Interviewer: The target is the MI domain of Arabidopsis thaliana MA3 domain-containing translation regulatory factor 3: EVKKKIADILNEYVETGETYEACRCVRELGVSFFHHEVVKRALVTALENHAAEAPVLKLLNEAASENLISSSQMVKGFSRLRESLDDLALDIPSARTKFGLIVPKAVSGGWLDASFGYPSGE

The starting binder is a nanobody of 122 residues: DVQLVESGGGLVQPGGSLRLSCAASGFDISTYIMGWFRQAPGKEREFIGAITPVLGRAWYAYSEKGRFTISRDNSKNTLYLQMNSLRPEDTAVYYCAALSLSRTRVGDIDYWGQGTLVTVSS

This is the structural model for those sequences.
Amino acid sequence: EVKKKIADILNEYVETGETYEACRCVRELGVSFFHHEVVKRALVTALENHAAEAPVLKLLNEAASENLISSSQMVKGFSRLRESLDDLALDIPSARTKFGLIVPKAVSGGWLDASFGYPSGE
Amino acid sequence: DVQLVESGGGLVQPGGSLRLSCAASGFDISTYIMGWFRQAPGKEREFIGAITPVLGRAWYAYSEKGRFTISRDNSKNTLYLQMNSLRPEDTAVYYCAALSLSRTRVGDIDYWGQGTLVTVSS
């Protein structure tokens, strides 16, 4: 049920471009511990829909800058998408490339913690 | 005038190692997301990995985990790709790329190099 509400918020946002309204709707969900699903769903939308990429990155940046979505929830959302990446790539050929470039862009933009992007083999 | 010039490609035996260089002129690589891509004959261009501006954190495509290392030398304005345990499947033209942080989409690469050919064959 909450997942459906998140999908509705993001679908409307992609159509309208109203970043402030999208953030307000996410805040009104009242489930900050589940914000990682907003992050993951938004990223999937960006991977699936070329036109949605720029609006989605703007939304995630704004949500972080307002302290709406916490750093830990942002990292968790990215991690959950990473776990799904092989499956997503079956239907979205560019998924690995786009995700791979979104990560350093998000880290450089200050809205994704740098610890997420560490290379394999600690 | 901006240029990215790859070098260091060539013929190498399976299991071998090769270090590619990408010398940049006309801009400062430490302020861009710098990345490596490759394109095998008859295949789409494939993302290998990227390095963040300023702090230089590397991020790699899932499939390249553990074999390839991206680094840079800011004093030489040069990006590197160290490739180990090379396989015939690594045969491709290797490209470096620069992405400005100002781009709204990660697929809008600012600069591409001309490429350097790597052939892995006995």

Where do they meet?

Designer: On a mostly helical surface. In CDR2, binder W59 lies against target R82, F99, G100, V103, F116 and G117. In CDR3, binder R105 meets target H50, E53 and A54, while binder V106 sits against target K98, L101 and I102. The binder's framework contributes F47, over target T97, G100 and L101. Numbering is sequential along each chain, with no antibody scheme. All structures and binding effects here are computed, not measured.

Interviewer: For the first step, are T52→V and P53→A together a help, a hindrance, or neither?

Designer: A predicted hindrance. In CDR2, binder T52 rests on target P104 and binder P53 on target S108. Valine only grazes P104, alanine finds no lasting partner, and the binder shifts. The proline may help shape the loop, but the two changes can't be judged separately.

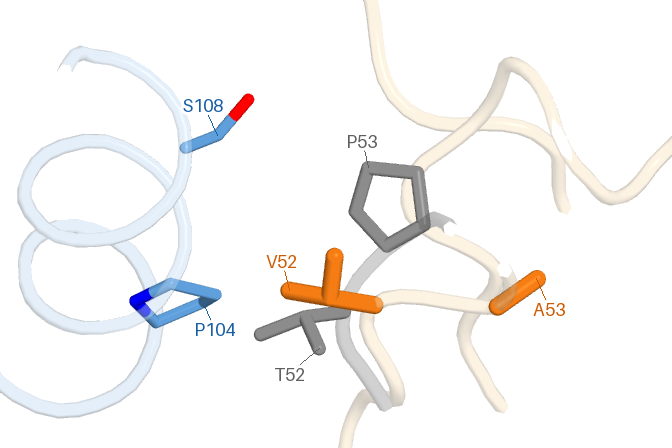
T52→V and P53→A, with old side chains in gray, new ones in orange, and target P104 and S108 in blue. In every panel, a dashed line is a polar contact in that particular model; the discussion ignores those that don't recur across predictions.

Interviewer: What happens to binding with T104→K?

Designer: It is predicted to get much weaker. Binder T104, in CDR3, only brushes target A54 and L57, yet with lysine the binder can't be placed reliably. A long, charged side chain may not fit there, though such light contacts don't establish the cause.

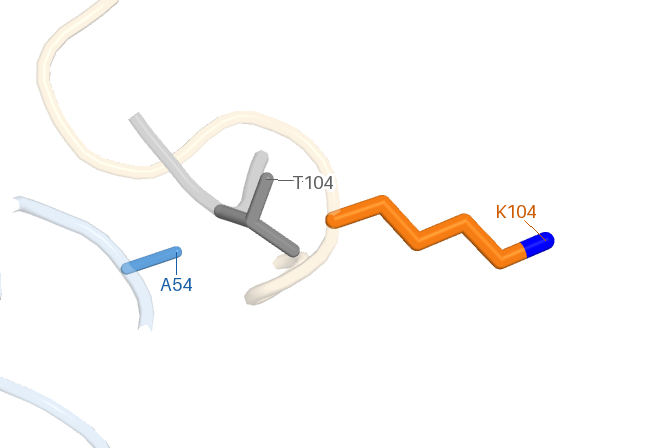
T104→K beside target A54.

Interviewer: Does R105→N with V106→M loosen the binder's hold?

Designer: Yes, the predicted hold is greatly reduced. Binder R105 hydrogen-bonds to target H50, and binder V106 adds a backbone hydrogen bond to target E53 to its packing. With both replaced, no dependable arrangement emerges, and either change could be responsible.

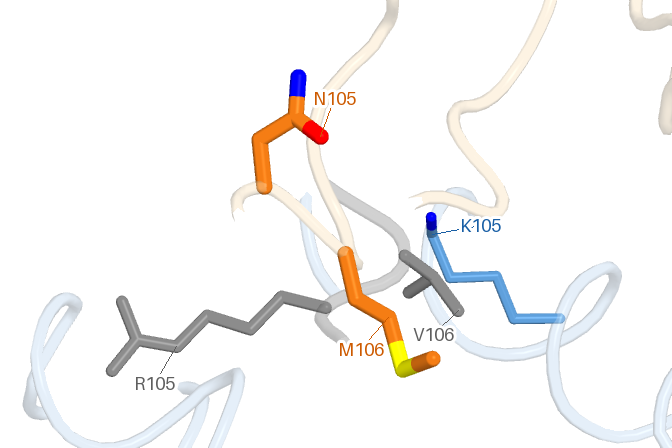
R105→N and V106→M near target K105, with the old binder laid onto the new pose.

Interviewer: Your verdict on P53→L with R57→V?

Designer: A hindrance, as modelled. Leucine still meets target S108 and valine still meets target Y118, like the residues they replace. But the binder moves, and its W59 leaves target F116 and G117. Keeping local partners may not make up for disturbing a neighbour.

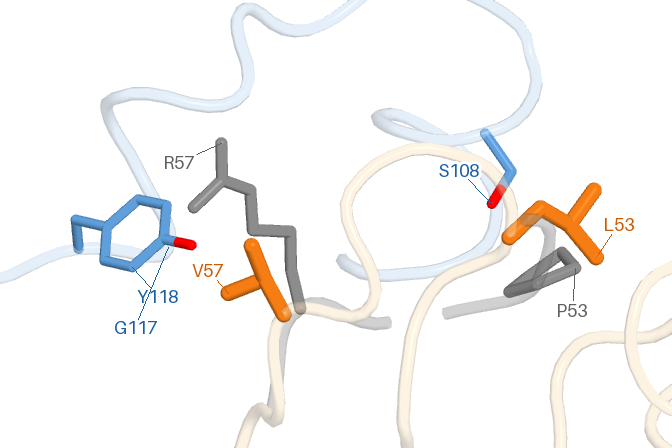
P53→L and R57→V with target S108, G117 and Y118.

Interviewer: What if we go with R57→I and R105→Y?

Designer: Predicted binding improves, and this becomes the current lead. Binder position 57 leaves target Y118 and lightly touches target V107 and A114. Tyrosine at 105 loses arginine's hydrogen bond but still covers target H50, E53 and A54. A broad ring may suit that patch, though the contacts don't clearly explain the gain or show which change brings it.

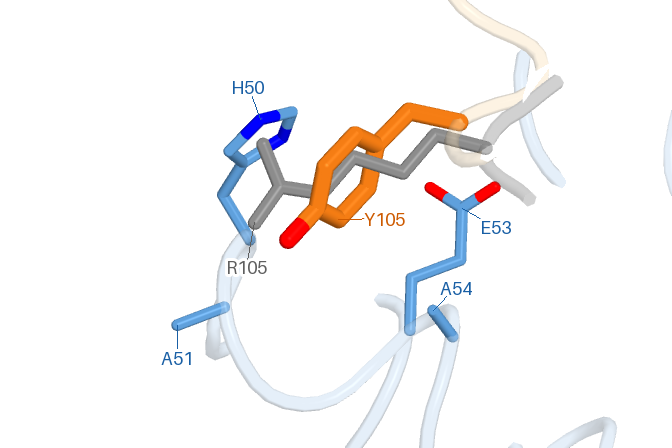
R105→Y against target H50, A51, E53 and A54.

Interviewer: Does Y105→N with V106→F weaken the hold?

Designer: Yes, the computed hold is weaker than the current lead's. Asparagine leaves the patch around target H50 to hydrogen-bond with target K105. Phenylalanine reaches a hydrophobic group including target L43, L47, V56 and L57, but the binder shifts and its W59 loses target R82 and F99. The new packing may come at the expense of the fit elsewhere.

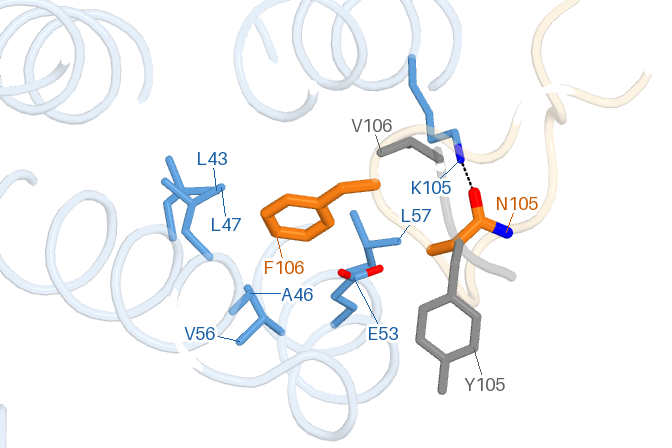
Y105→N and V106→F among target L43, A46, L47, E53, V56, L57 and K105.

Interviewer: Is V106→H a help, a hindrance, or neither?

Designer: A large hindrance in the prediction. Histidine lies against target H50 and A54, giving up valine's packing on target K98, L101 and I102 and the backbone bond to target E53. Leucine, isoleucine and a lysine's carbon stem make a greasy surface that probably suits a polar ring poorly.

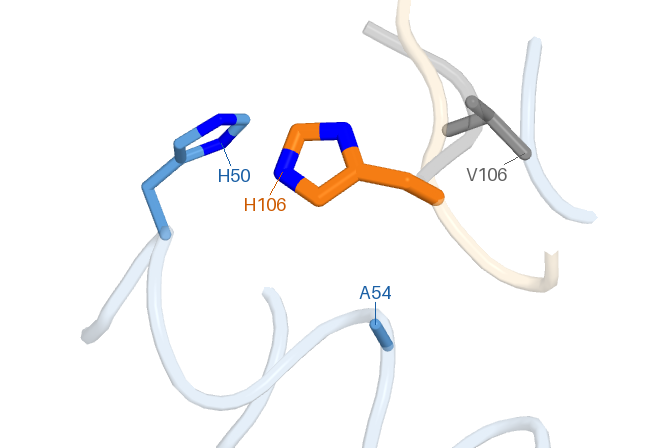
V106→H beside target H50 and A54, with the old binder laid onto the new pose.

Interviewer: What does Y105→Q do to binding?

Designer: It is expected to weaken. Glutamine hydrogen-bonds to both the backbone and side chain of target H50 and stays against target E53, but lacks tyrosine's contact with target A54. In this design, the added bonds apparently don't repay the lost packing.

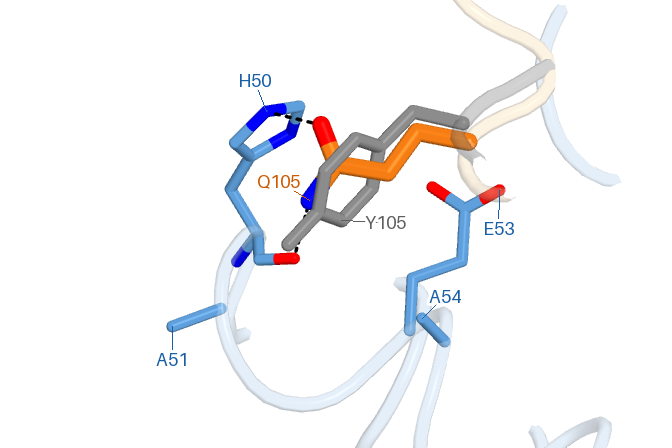
Y105→Q with target H50, A51, E53 and A54.

Interviewer: Does R103→E reduce the hold?

Designer: Yes, the modelled hold drops sharply. The backbone of binder R103 hydrogen-bonds to target K105, whereas glutamate bonds to target N61 and the binder is displaced. Reversing the charge may redirect CDR3, even though the original bond comes from the backbone.

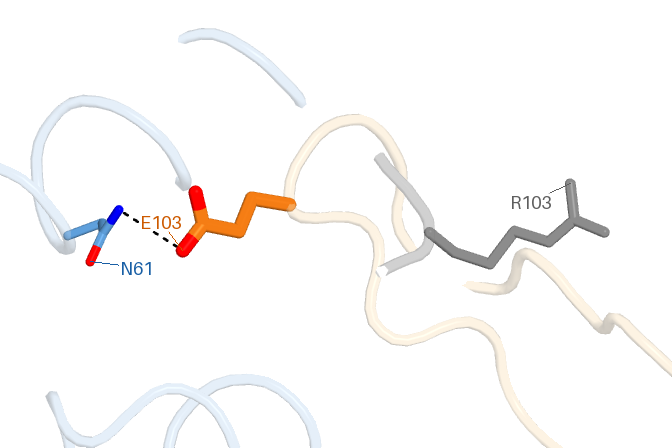
R103→E beside target N61, with the old binder laid onto the new pose.

Interviewer: How do you judge G107→L?

Designer: A predicted help, so it joins the current lead. Binder G107 has no stable contact, while leucine rests on target T97 and K98, and binder Y60 also gains target Y118. Leucine plausibly covers the nonpolar parts of the threonine and lysine, extending the patch held by binder V106.

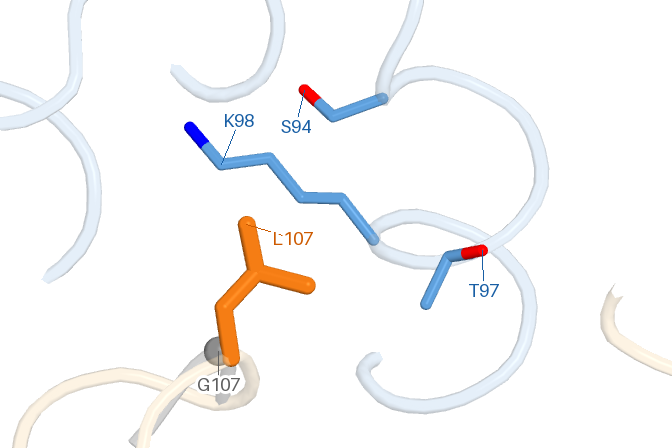
G107→L with target S94, T97 and K98.

Interviewer: What happens with V106→Q?

Designer: Computed binding gets far weaker. Valine's contacts give way to just a backbone hydrogen bond to target K105, and the binder repositions. As with histidine, a polar side chain seems a poor match for target L101 and I102.

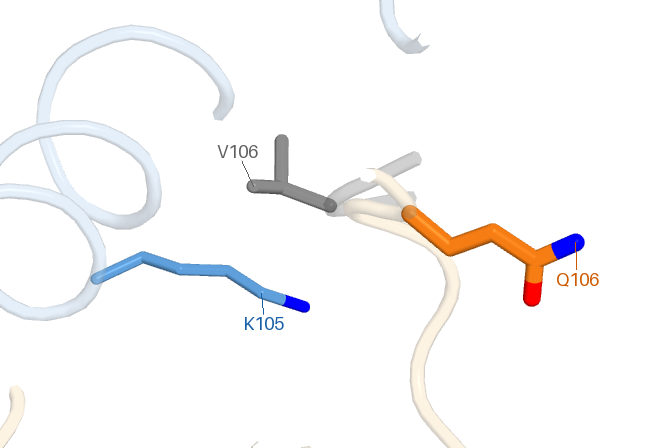
V106→Q near target K105, with the old binder laid onto the new pose.

Interviewer: Do I57→T and L107→G loosen the grip?

Designer: Yes, the predicted grip is looser. Binder I57 now rests on target A114, which threonine hardly reaches. Glycine gives up target T97 and K98, and binder V106 loses K98 too. Since leucine helps on its own, its removal probably contributes, while threonine's share is unknown.

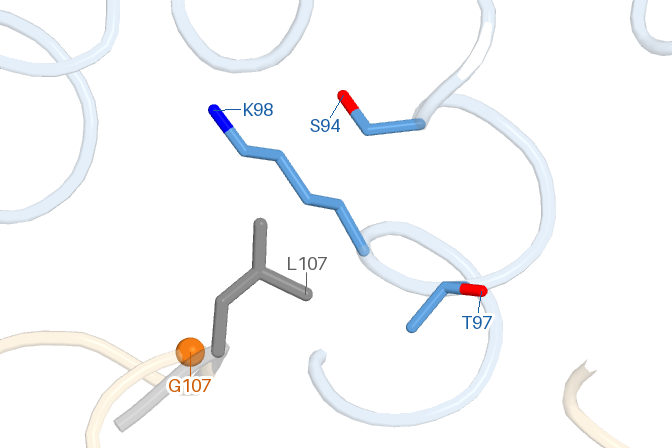
L107→G with target S94, T97 and K98.

Interviewer: And Y105→Q with binder L107 in place: help, hindrance, or neither?

Designer: Neither, really. Predicted binding is about the same, and the current lead keeps tyrosine. Both side chains lie against target H50 and E53, and glutamine also bonds to the H50 backbone. Here tyrosine has no packing on target A54 to lose, which may be why the same change matters less.

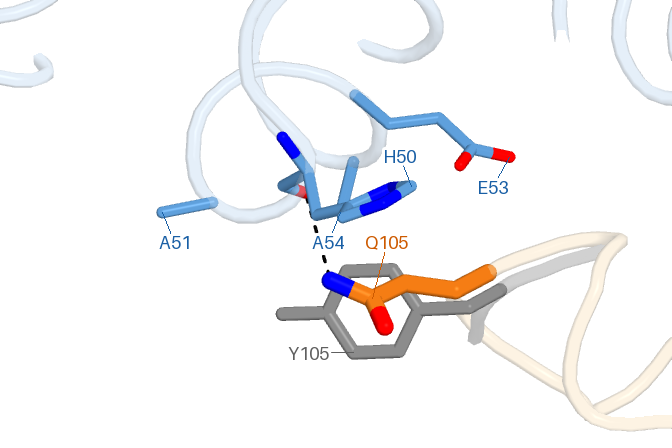
Y105→Q beside target H50, A51, E53 and A54.

Interviewer: What becomes of binding with V106→R?

Designer: It falls steeply in the prediction. Arginine keeps none of valine's contacts, making only a backbone hydrogen bond to target K105 as the binder shifts. It is probably too long and polar, and its positive charge may sit badly beside target K98.

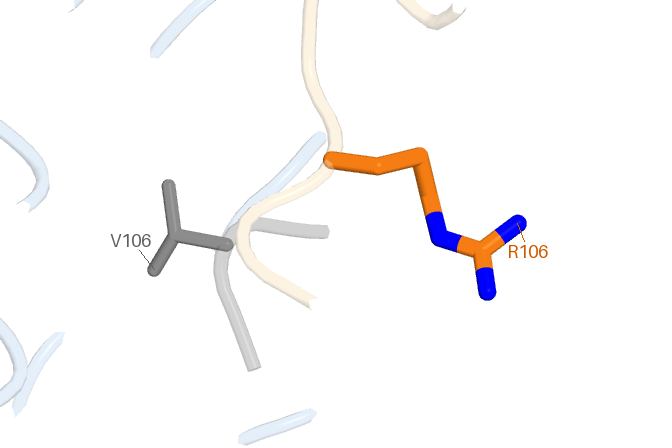
V106→R, with the old binder laid onto the new pose and no target residue close enough to draw.

Interviewer: Does W59→Y reduce the hold?

Designer: No, the predicted hold becomes firmer, and the change is kept. Tyrosine retains target R82, F99, G100, V103 and F116 while releasing target G117 and Y118. Binder I57 picks up G117, binder I51 meets target S120, and binder G56 pairs with S120 through a backbone-to-backbone hydrogen bond. The smaller ring may leave room for this target loop to settle along CDR2.

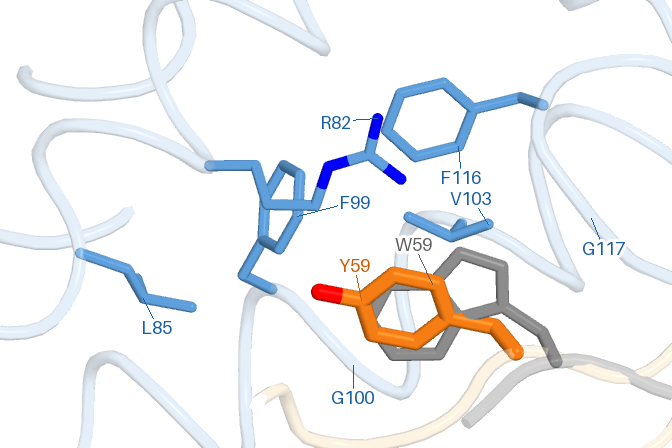
W59→Y among target R82, L85, F99, G100, V103, F116 and G117.

Interviewer: Which design comes out best overall?

Designer: The one carrying R57→I, W59→Y, R105→Y and G107→L. Its interface is confidently modelled, and its predicted binding is far better than at the start: DVQLVESGGGLVQPGGSLRLSCAASGFDISTYIMGWFRQAPGKEREFIGAITPVLGIAYYAYSEKGRFTISRDNSKNTLYLQMNSLRPEDTAVYYCAALSLSRTYVLDIDYWGQGTLVTVSS

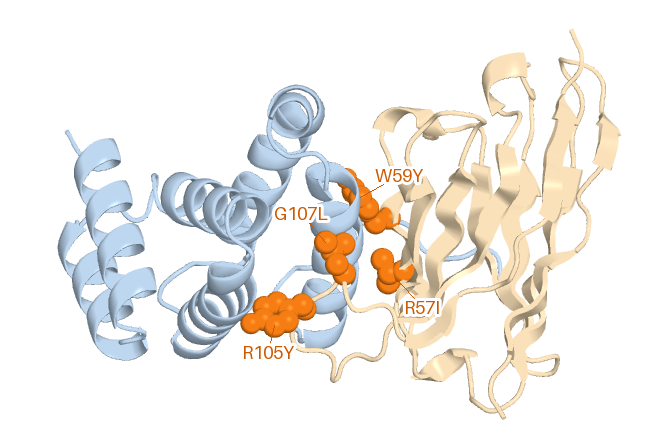
The final complex, with the target pale blue, the binder pale orange, and side chains that differ from the start as orange spheres.

Interviewer: So what does this target want from a binder?

Designer: The predictions favor nonpolar packing along the target helix from T97 to S108. In CDR3, that means a compact valine at binder 106, against target K98, L101 and I102, and leucine at binder 107, over target T97 and K98. Tyrosine suits binder 105, though glutamine matches it in one setting. The binder's framework F37 and F47 rest on the same helix, but their contribution is untested.

In CDR2, they favor tyrosine over tryptophan at binder 59, with binder G56 and A58 bonding to the backbone of the target loop at S120 and Y118. Isoleucine at binder 57 fits, although its effect is never isolated.

They disfavor larger polar or charged residues at binder 106, glutamate at binder 103 and lysine at binder 104. Methionine or phenylalanine at binder 106 and replacements for binder T52 and P53 also fare badly, but appear only in paired changes. New contacts are no guarantee of a predicted gain, especially when they come with a shift of the whole binder.